Side-chain substitutions in a nanobody against a PIN domain-containing protein

The target was a PIN domain-containing protein from Burkholderiaceae, and the sequence used may represent one domain of it. The site was a mostly helical surface with an adjoining loop, where leucines lay alongside charged residues.

Target sequence: MKALPTISKPVVLPDASVWFSAYAFGWGYRAFSIPAEVLREQLGAADTTRSQLALAFELGRKRISLSIEKCSSADAGERIALRTLDV

Starting nanobody (VHH) sequence: DVQLVESGGGLVQPGGSLRLSCAASGFTLSSYAMGWFRQAPGKEREFIGAILANEDKAEYADSEQGRFTISRDNSKNTLYLQMNSLRPEDTAVYYCAKVEDDHASLLRAEFYDYWGQGTLVTVSS

Modelled complex:
């Protein structure tokens, strides 16, 4: 697989985590969450409001794609929590 | 070497418009994400918006409420900030900035590696 996964629109949850899914041919569909603290610390959200988390996600899509590119499949289709975006 | 030069600032009445320019040299502007920031007296630099690498897609902070538009002219290697419906609280020095690494946070000023000198915008009656 040579292309970065295509990332869905984010869904901001009441606990301020952000859910998304990603797809690439040969890689499949996988579900992810990003905790609010990762969006603040690594993607620069100023607070945990929906608008700031969505903004940080949208501007951070390439970094997110690179960090999930190497993820293994989750067991039983569980949502993978991204505790860091470091590679 | 990388250089960014902002221009187009000045004095404008409330409700007016300005277009700021950011002339880039030493790199191909369209190949990098670029950001606009502003700094009012006594405040930290505030994110306004950013335009993504290799796309004409820009994202904006909610505070400007759709009044600002970021664009670029690749033939002139120049980034623009169109500001409409200006208010006194928009008074600030405006900066364009470039990241060195595409993995950097675009929302935080501390992750931008290159900055222009800034251009002053004063919105006053």
């Amino acid at each position: 697989m040579k292309a970065l996964p295509t990332i869905s629109k984010p869904v901001v949850l009441p606990d301020a985590s952000v859910w998304f899914s990603a797809y690439a041919f040969g890689w499949g569909y996988r579900a992810f969450s990003i905790p609010a603290e990762v969006l603040r610390e690594q993607l620069g959200a100023a607070d945990t409001t929906r608008s700031q988390l969505a903004l940080a996600f949208e501007l951070g899509r390439k970094r997110i794609s690179l960090s999930i590119e190497k993820c293994s499949s989750a067991d039983a289709g569980e949502r993978i929590a991204l505790r860091t975006l470091d590679v | 070497d990388v250089q960014l030069v902002e221009s187009g600032g000045g004095l404008v009445q409330p409700g007016g418009s300005l277009r700021l320019s950011c002339a880039a040299s030493g790199f191909t502007l369209s190949s990098y994400a670029m950001g606009w920031f502003r700094q009012a007296p006594g405040k930290e630099r505030e994110f306004i918006g950013a335009i993504l690498a290799n796309e004409d897609k820009a994202e904006y902070a909610d505070s400007e409420q759709g009044r600002f538009t970021i664009s670029r002219d690749n033939s002139k290697n120049t980034l623009y900030l169109q500001m409409n419906s200006l208010r006194p609280e928009d008074t600030a020095v405006y900066y364009c900035a470039k990241v060195e690494d595409d993995h950097a946070s675009l929302l935080r000023a501390e992750f931008y590696d290159y900055w222009g000198q800034g251009t002053l915008v004063t919105v006053s009656s």

All structures and binding outcomes described here were computed, not measured. Residues are numbered sequentially along each chain, without an antibody numbering scheme.

In the starting model, the binder's CDR3 placed Ser105 against target Leu43, Leu106 against Leu59, Arg108 against Gly44, and Leu107 among Gly44, Leu55, Ala56 and Leu59. Binder His103 reached target Arg63 and Leu66, while binder Asp102 formed a salt bridge with target Lys62. From CDR2, Ala50 met target Leu59, and Lys57 and Glu59 lay beside target Glu58. The framework set Phe47 against target Leu55 and Leu59, and Asp62 against target Ser51. Each variant was made from the running best, initially this design, and compared with it.

In terms of predicted binding, S105P was a large improvement over the starting design. The CDR3 serine had rested against target Leu43 and hydrogen-bonded to its backbone. Proline gave up the bond but kept the packing, and binder Leu52 gained a contact with target Leu59. Because its ring restricts the backbone, proline may have held the loop in a shape suited to the site. S105P was carried forward.

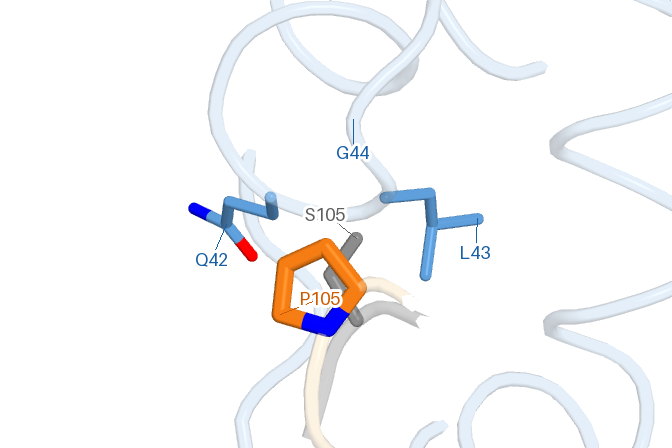
S105P beside target Gln42, Leu43 and Gly44, with the old side chain in gray, the new one in orange and target residues in blue. The close-ups each come from a single predicted structure, whose polar contacts are dashed; the discussion ignores those that don't recur across predictions.

As for L107P, the binder was predicted to bind far worse. In CDR3, Leu107 had spanned the target's loop residue Gly44 and its helical residues Leu55, Ala56 and Leu59. The variant had no reliable bound structure, so its contacts could not be read. Proline probably lacked the reach to fill this space and may also have distorted the loop. Leucine was retained.

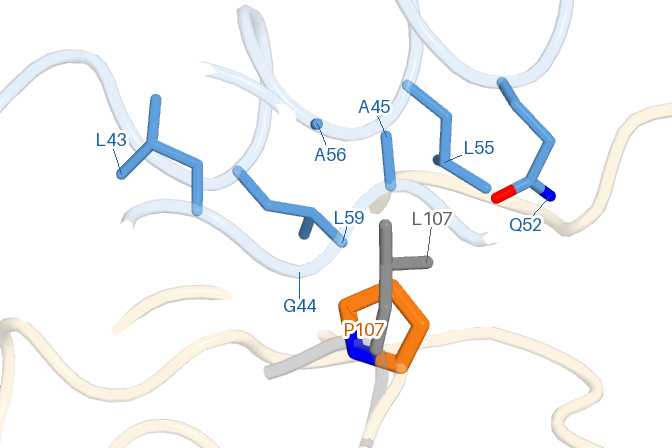
L107P laid onto the earlier design's pose, near target Gly44, Leu55, Ala56 and Leu59.

The computed verdict on D102S/L107Y was that binding worsened greatly. In the running best, CDR3 residue Asp102 only grazed target Lys62, whereas binder Leu107 was well seated in its nonpolar patch. The variant, which could not be placed with confidence, lost a negative charge and gained a bulky aromatic ring. This comparison alone could not separate the two effects, and neither substitution was kept.

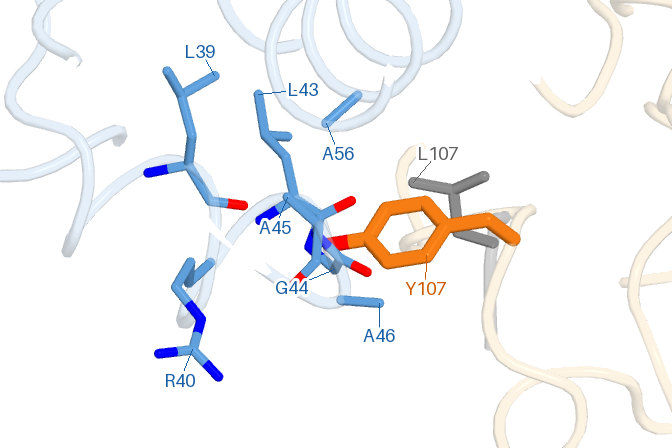
L107Y from the double variant, overlaid on the earlier pose near target Leu43, Gly44, Ala45 and Ala56.

Against the running best, the variant with L107Y alone lost heavily on predicted affinity. Again no dependable complex emerged, so tyrosine was sufficient for a large loss even with binder Asp102 intact. Its rigid ring and polar hydroxyl probably fitted poorly where leucine had lain between target Gly44 and Ala56. The variant was discarded, and the effect of D102S by itself remained unknown.

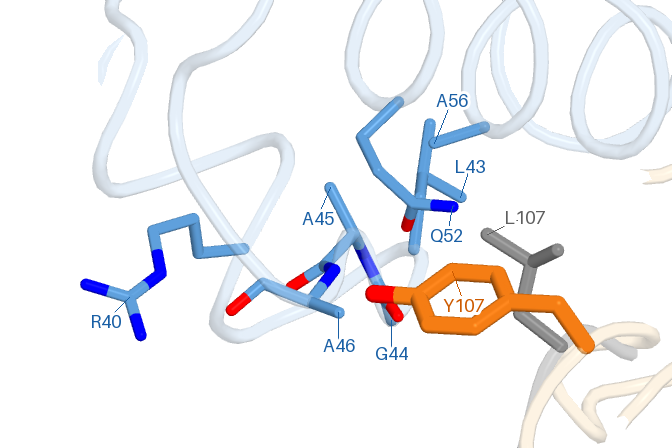
L107Y overlaid on the earlier pose, near target Leu43, Gly44, Gln52 and Ala56.

The computed binding call for A50P was a large loss. Ala50, in CDR2, made only a glancing contact with target Leu59 in the running best, too little to explain the result, and the variant's placement was uncertain. Proline lacks a backbone amide hydrogen and may have disturbed the strand leading into CDR2. Alanine stayed.

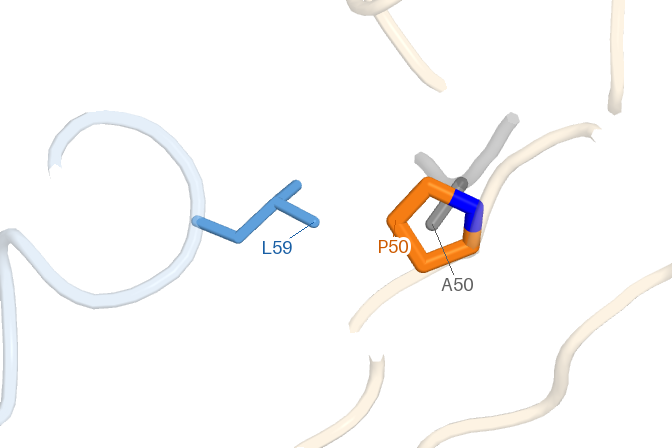
A50P in the binder, shown with target Leu59.

The predicted outcome of L52I was no real change in binding. Leucine and isoleucine at this CDR2 position both lay against target Leu59, suggesting that the contact tolerated either branching pattern in a nonpolar side chain of this size. The running best kept Leu52.

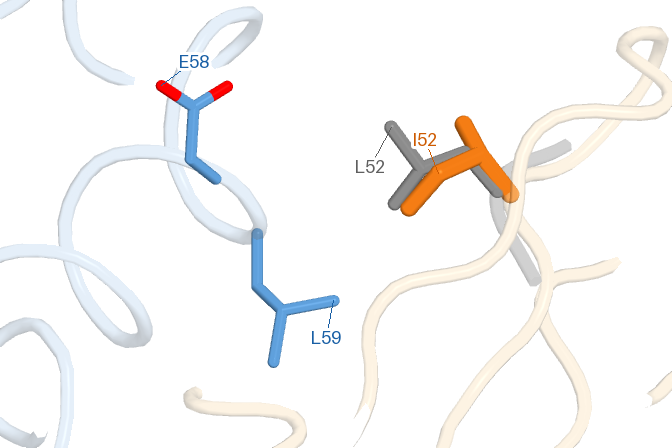
L52I beside target Glu58 and Leu59.

In terms of modelled binding, D102E/R108Y was a long step backward from the running best. Of these CDR3 residues, Asp102 had brushed target Lys62 and Arg108 had leaned on target Gly44. Glutamate lengthened the acidic side chain, while tyrosine replaced a flexible, positive one with a ring. With no credible bound structure and neither substitution tested alone, the loss could not be assigned, and both were dropped.

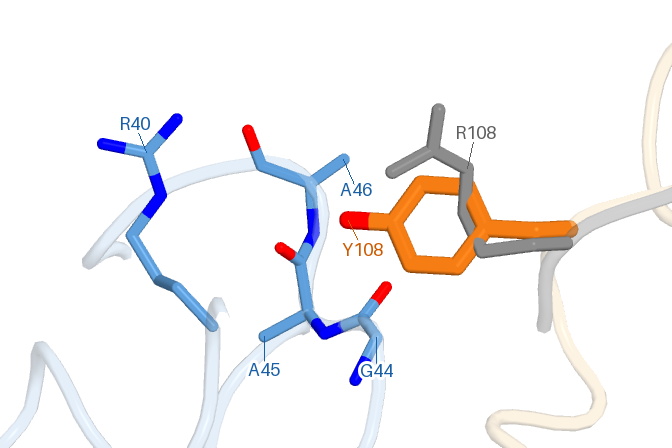
R108Y superimposed on the earlier pose, beside target Arg40, Gly44, Ala45 and Ala46.

As for L107Q, the binder ended up with much weaker predicted binding. No trustworthy arrangement replaced the contacts that Leu107 had made between the target's loop and helix. Glutamine is near leucine in size but ends in a polar amide, which is costly to bury without hydrogen-bond partners. The patch therefore seemed to require nonpolar character as well as fit, and the substitution was rejected.

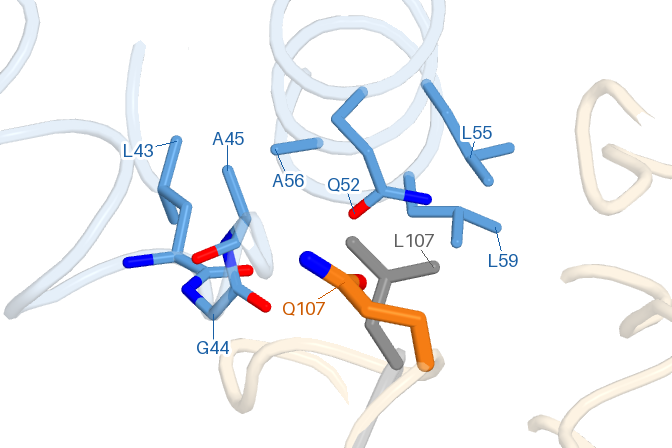
L107Q laid onto the earlier pose, among target Gly44, Gln52, Leu55, Ala56 and Leu59.

For L106D/R108F, the verdict was that predicted binding worsened sharply. Binder Leu106 had packed against target Leu59, and binder Arg108 against target Gly44, but the variant had no well-defined position on the target. A carboxylate beside a leucine could have been unfavorable, as could a rigid ring against the target's loop. Either or both might have been responsible, and neither was kept.

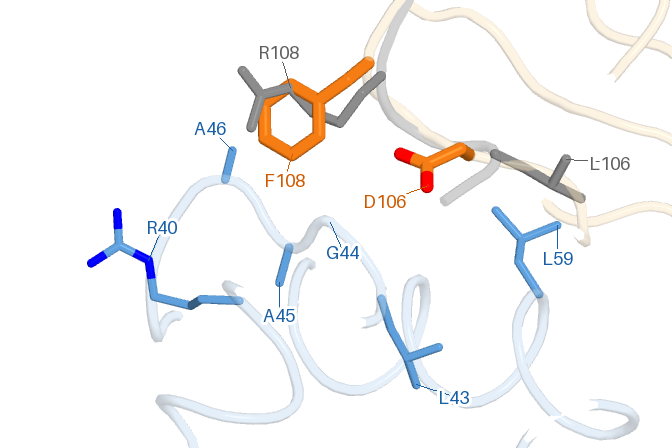
L106D/R108F overlaid on the earlier pose, with target Arg40, Leu43, Gly44 and Leu59.

Against the running best, the L106A variant lost on predicted affinity. The shortened CDR3 side chain left target Leu59 and touched Gly44 instead, while binder Pro105 moved from target Leu43 to Leu59. Binder Leu107 gained a backbone-to-backbone hydrogen bond with target Gly44, but binder Arg108 came near the similarly charged target Arg40. The binder also lost the backbone hydrogen bond from His103 to target Arg63 and the packing of Asp62 on target Ser51. These shifts suggested that Leu106 helped to align the whole interface, and it was retained.

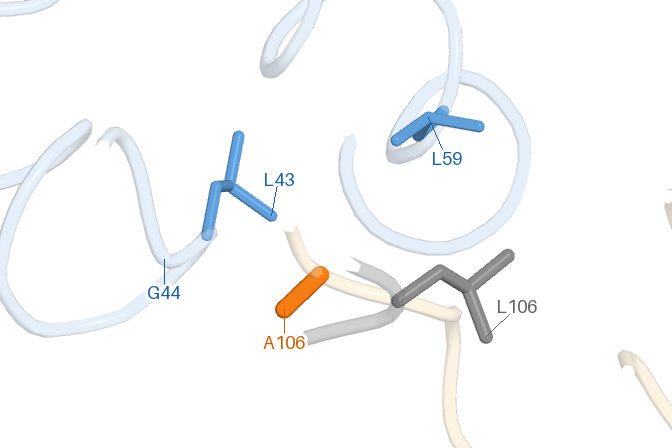
L106A with target Leu43, Gly44 and Leu59.

The binding call for D102A/L107G was a large predicted loss. Alanine removed the charge near target Lys62, and glycine removed the entire side chain that had met target Gly44, Leu55, Ala56 and Leu59. No convincing complex was obtained. An unfilled patch and a looser CDR3 were plausible causes, although the pair did not isolate either substitution. The running best was unchanged.

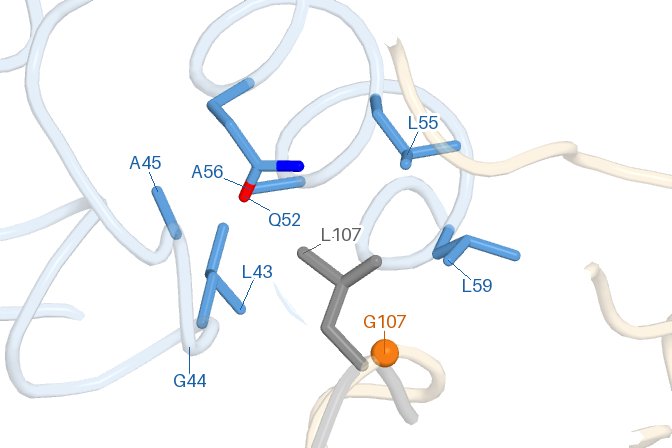
L107G superimposed on the earlier pose, near target Gly44, Leu55, Ala56 and Leu59.

The outcome of L106E was a severe loss of predicted binding. Glutamate put a charge where the binder's leucine had met target Leu59, and the bound structure became unreliable. Together with the milder loss for alanine, this suggested that removing nonpolar bulk here was costly and that adding a negative charge was worse. Leu106 again stayed.

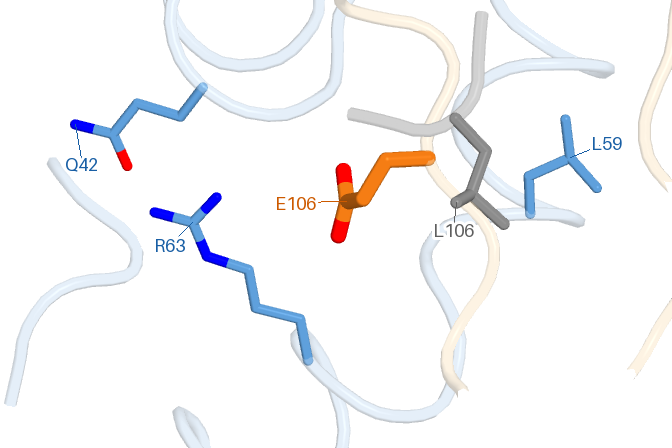
L106E with target Gln42, Leu59 and Arg63.

In terms of expected binding, A50F was a major step backward. The small CDR2 alanine had scarcely reached target Leu59, and the phenylalanine variant could not be positioned reliably. Its ring may have crowded the target or neighboring binder residues. Read alongside A50P, the result suggested a need for both a small side chain and an ordinary backbone, and Ala50 was kept.

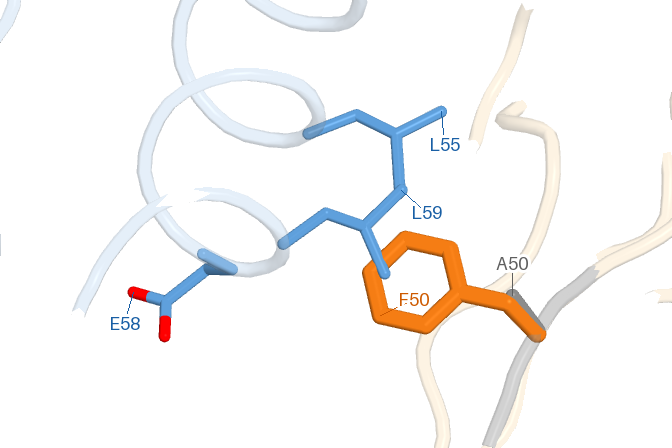
A50F laid onto the earlier pose, beside target Leu55, Glu58 and Leu59.

As for E59R/L107I, the binder was predicted to bind better. In CDR2, Glu59 had packed against target Glu58 and Leu59, bringing like charges together. Arginine preserved that packing and formed a salt bridge with target Glu58. In CDR3, isoleucine touched the same target residues as leucine had. Meanwhile, binder Lys57 lost both its salt bridge to target Glu58 and its unfavorable closeness to target Arg61, and binder Leu52 left target Leu59. Replacing repulsion with attraction was a reasonable explanation, but a better fit of isoleucine could not be excluded. Both substitutions were carried forward.

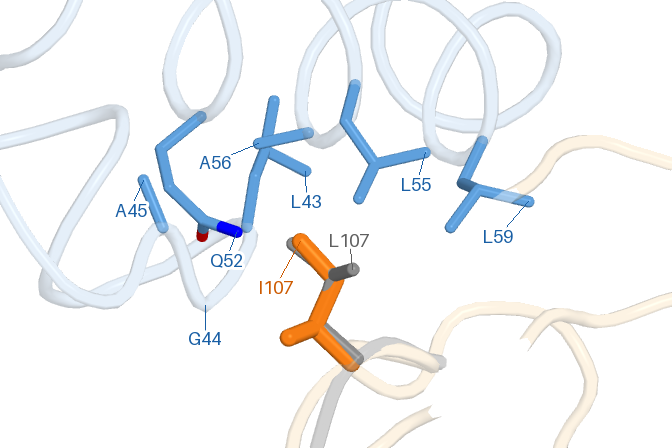
L107I among target Gly44, Leu55, Ala56 and Leu59.

The computed verdict on I107G was that binding worsened greatly. Glycine had no side chain to replace isoleucine's contacts with the target's loop and helix, and the model gave no secure placement. Made alone this time, the change to glycine supported the inference that this space needed filling. Ile107 remained.

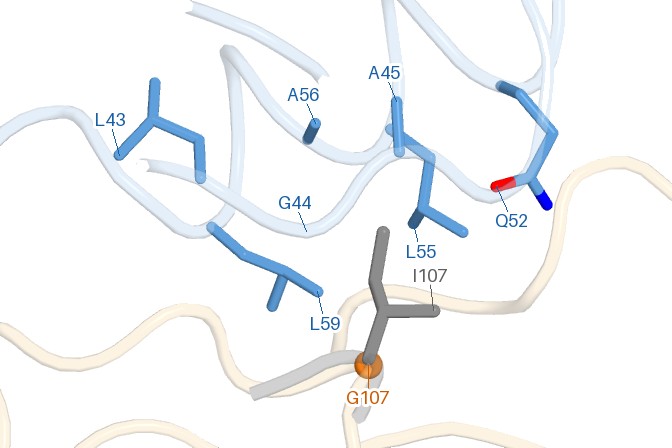
I107G overlaid on the earlier pose, near target Gly44, Leu55, Ala56 and Leu59.

Against the running best, the P105L variant lost by a wide margin on predicted affinity. Binder Pro105 had rested on target Leu43, whereas the leucine variant's contacts were too uncertain to interpret. Since both polar serine and nonpolar leucine fared much worse than proline, its advantage probably lay in its compact ring and constrained backbone more than in hydrophobicity. Proline was kept.

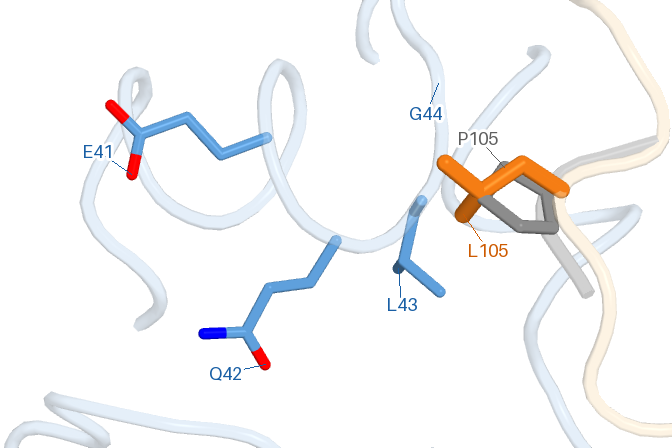
P105L beside target Glu41, Gln42, Leu43 and Gly44.

The binding call for H103L was a predicted gain. In CDR3, histidine had made a backbone hydrogen bond to target Arg63 and touched Leu66 and Val87. Leucine lost the bond, kept that packing and extended it to target Lys62 and Arg63, although binder Ile107 no longer reached target Leu59. Lysine and arginine have hydrocarbon stems beneath their charged tips, which probably joined the nearby nonpolar residues in a surface suited to leucine. H103L was carried forward.

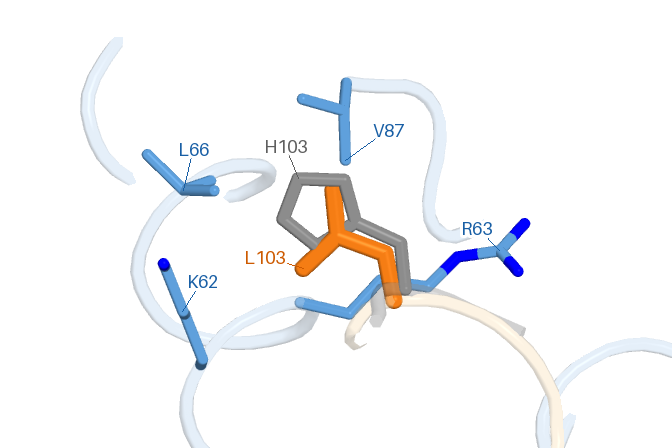
H103L with target Lys62, Arg63, Leu66 and Val87.

The best design overall thus carried E59R/H103L/S105P/L107I. It was predicted to bind far better than the starting nanobody, and its interface was modelled with confidence.

Final sequence: DVQLVESGGGLVQPGGSLRLSCAASGFTLSSYAMGWFRQAPGKEREFIGAILANEDKARYADSEQGRFTISRDNSKNTLYLQMNSLRPEDTAVYYCAKVEDDLAPLIRAEFYDYWGQGTLVTVSS

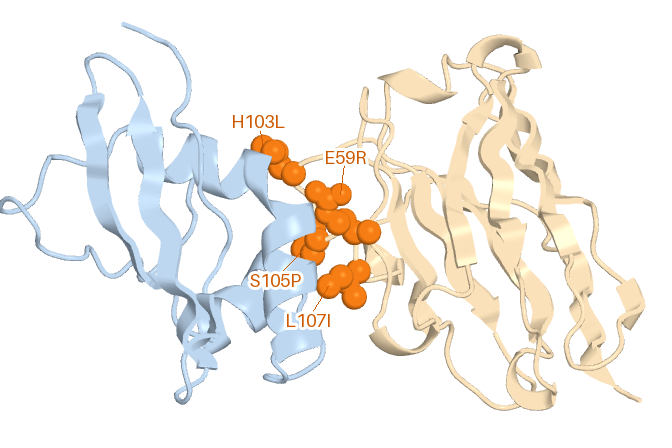
The whole final complex, with the target in pale blue, the binder in pale orange and side chains that differ from the start as orange spheres.

The predictions favored a binder that covered this target's nonpolar surface with a closely fitted CDR3. That meant leucine at binder position 103 against target Lys62, Arg63, Leu66 and Val87, proline at 105 against target Leu43, and leucine at 106 against target Leu59. Binder position 107 called for isoleucine or leucine among target Gly44, Leu55 and Ala56. Around this core, binder Phe47 covered target Leu55 and Leu59, binder Asp62 met target Ser51, and binder Arg108 met target Gly44. Arginine at binder position 59 complemented target Glu58, although it also lay near the positive target Arg61 and was favored only as part of a pair.

In the binder, the predictions disfavored glycine, proline, glutamine or tyrosine at 107, a small or acidic residue at 106, serine or leucine at 105, and proline or a bulky ring in place of Ala50. Aromatic residues at 108 appeared only in unfavorable pairs, so the case against them was less certain.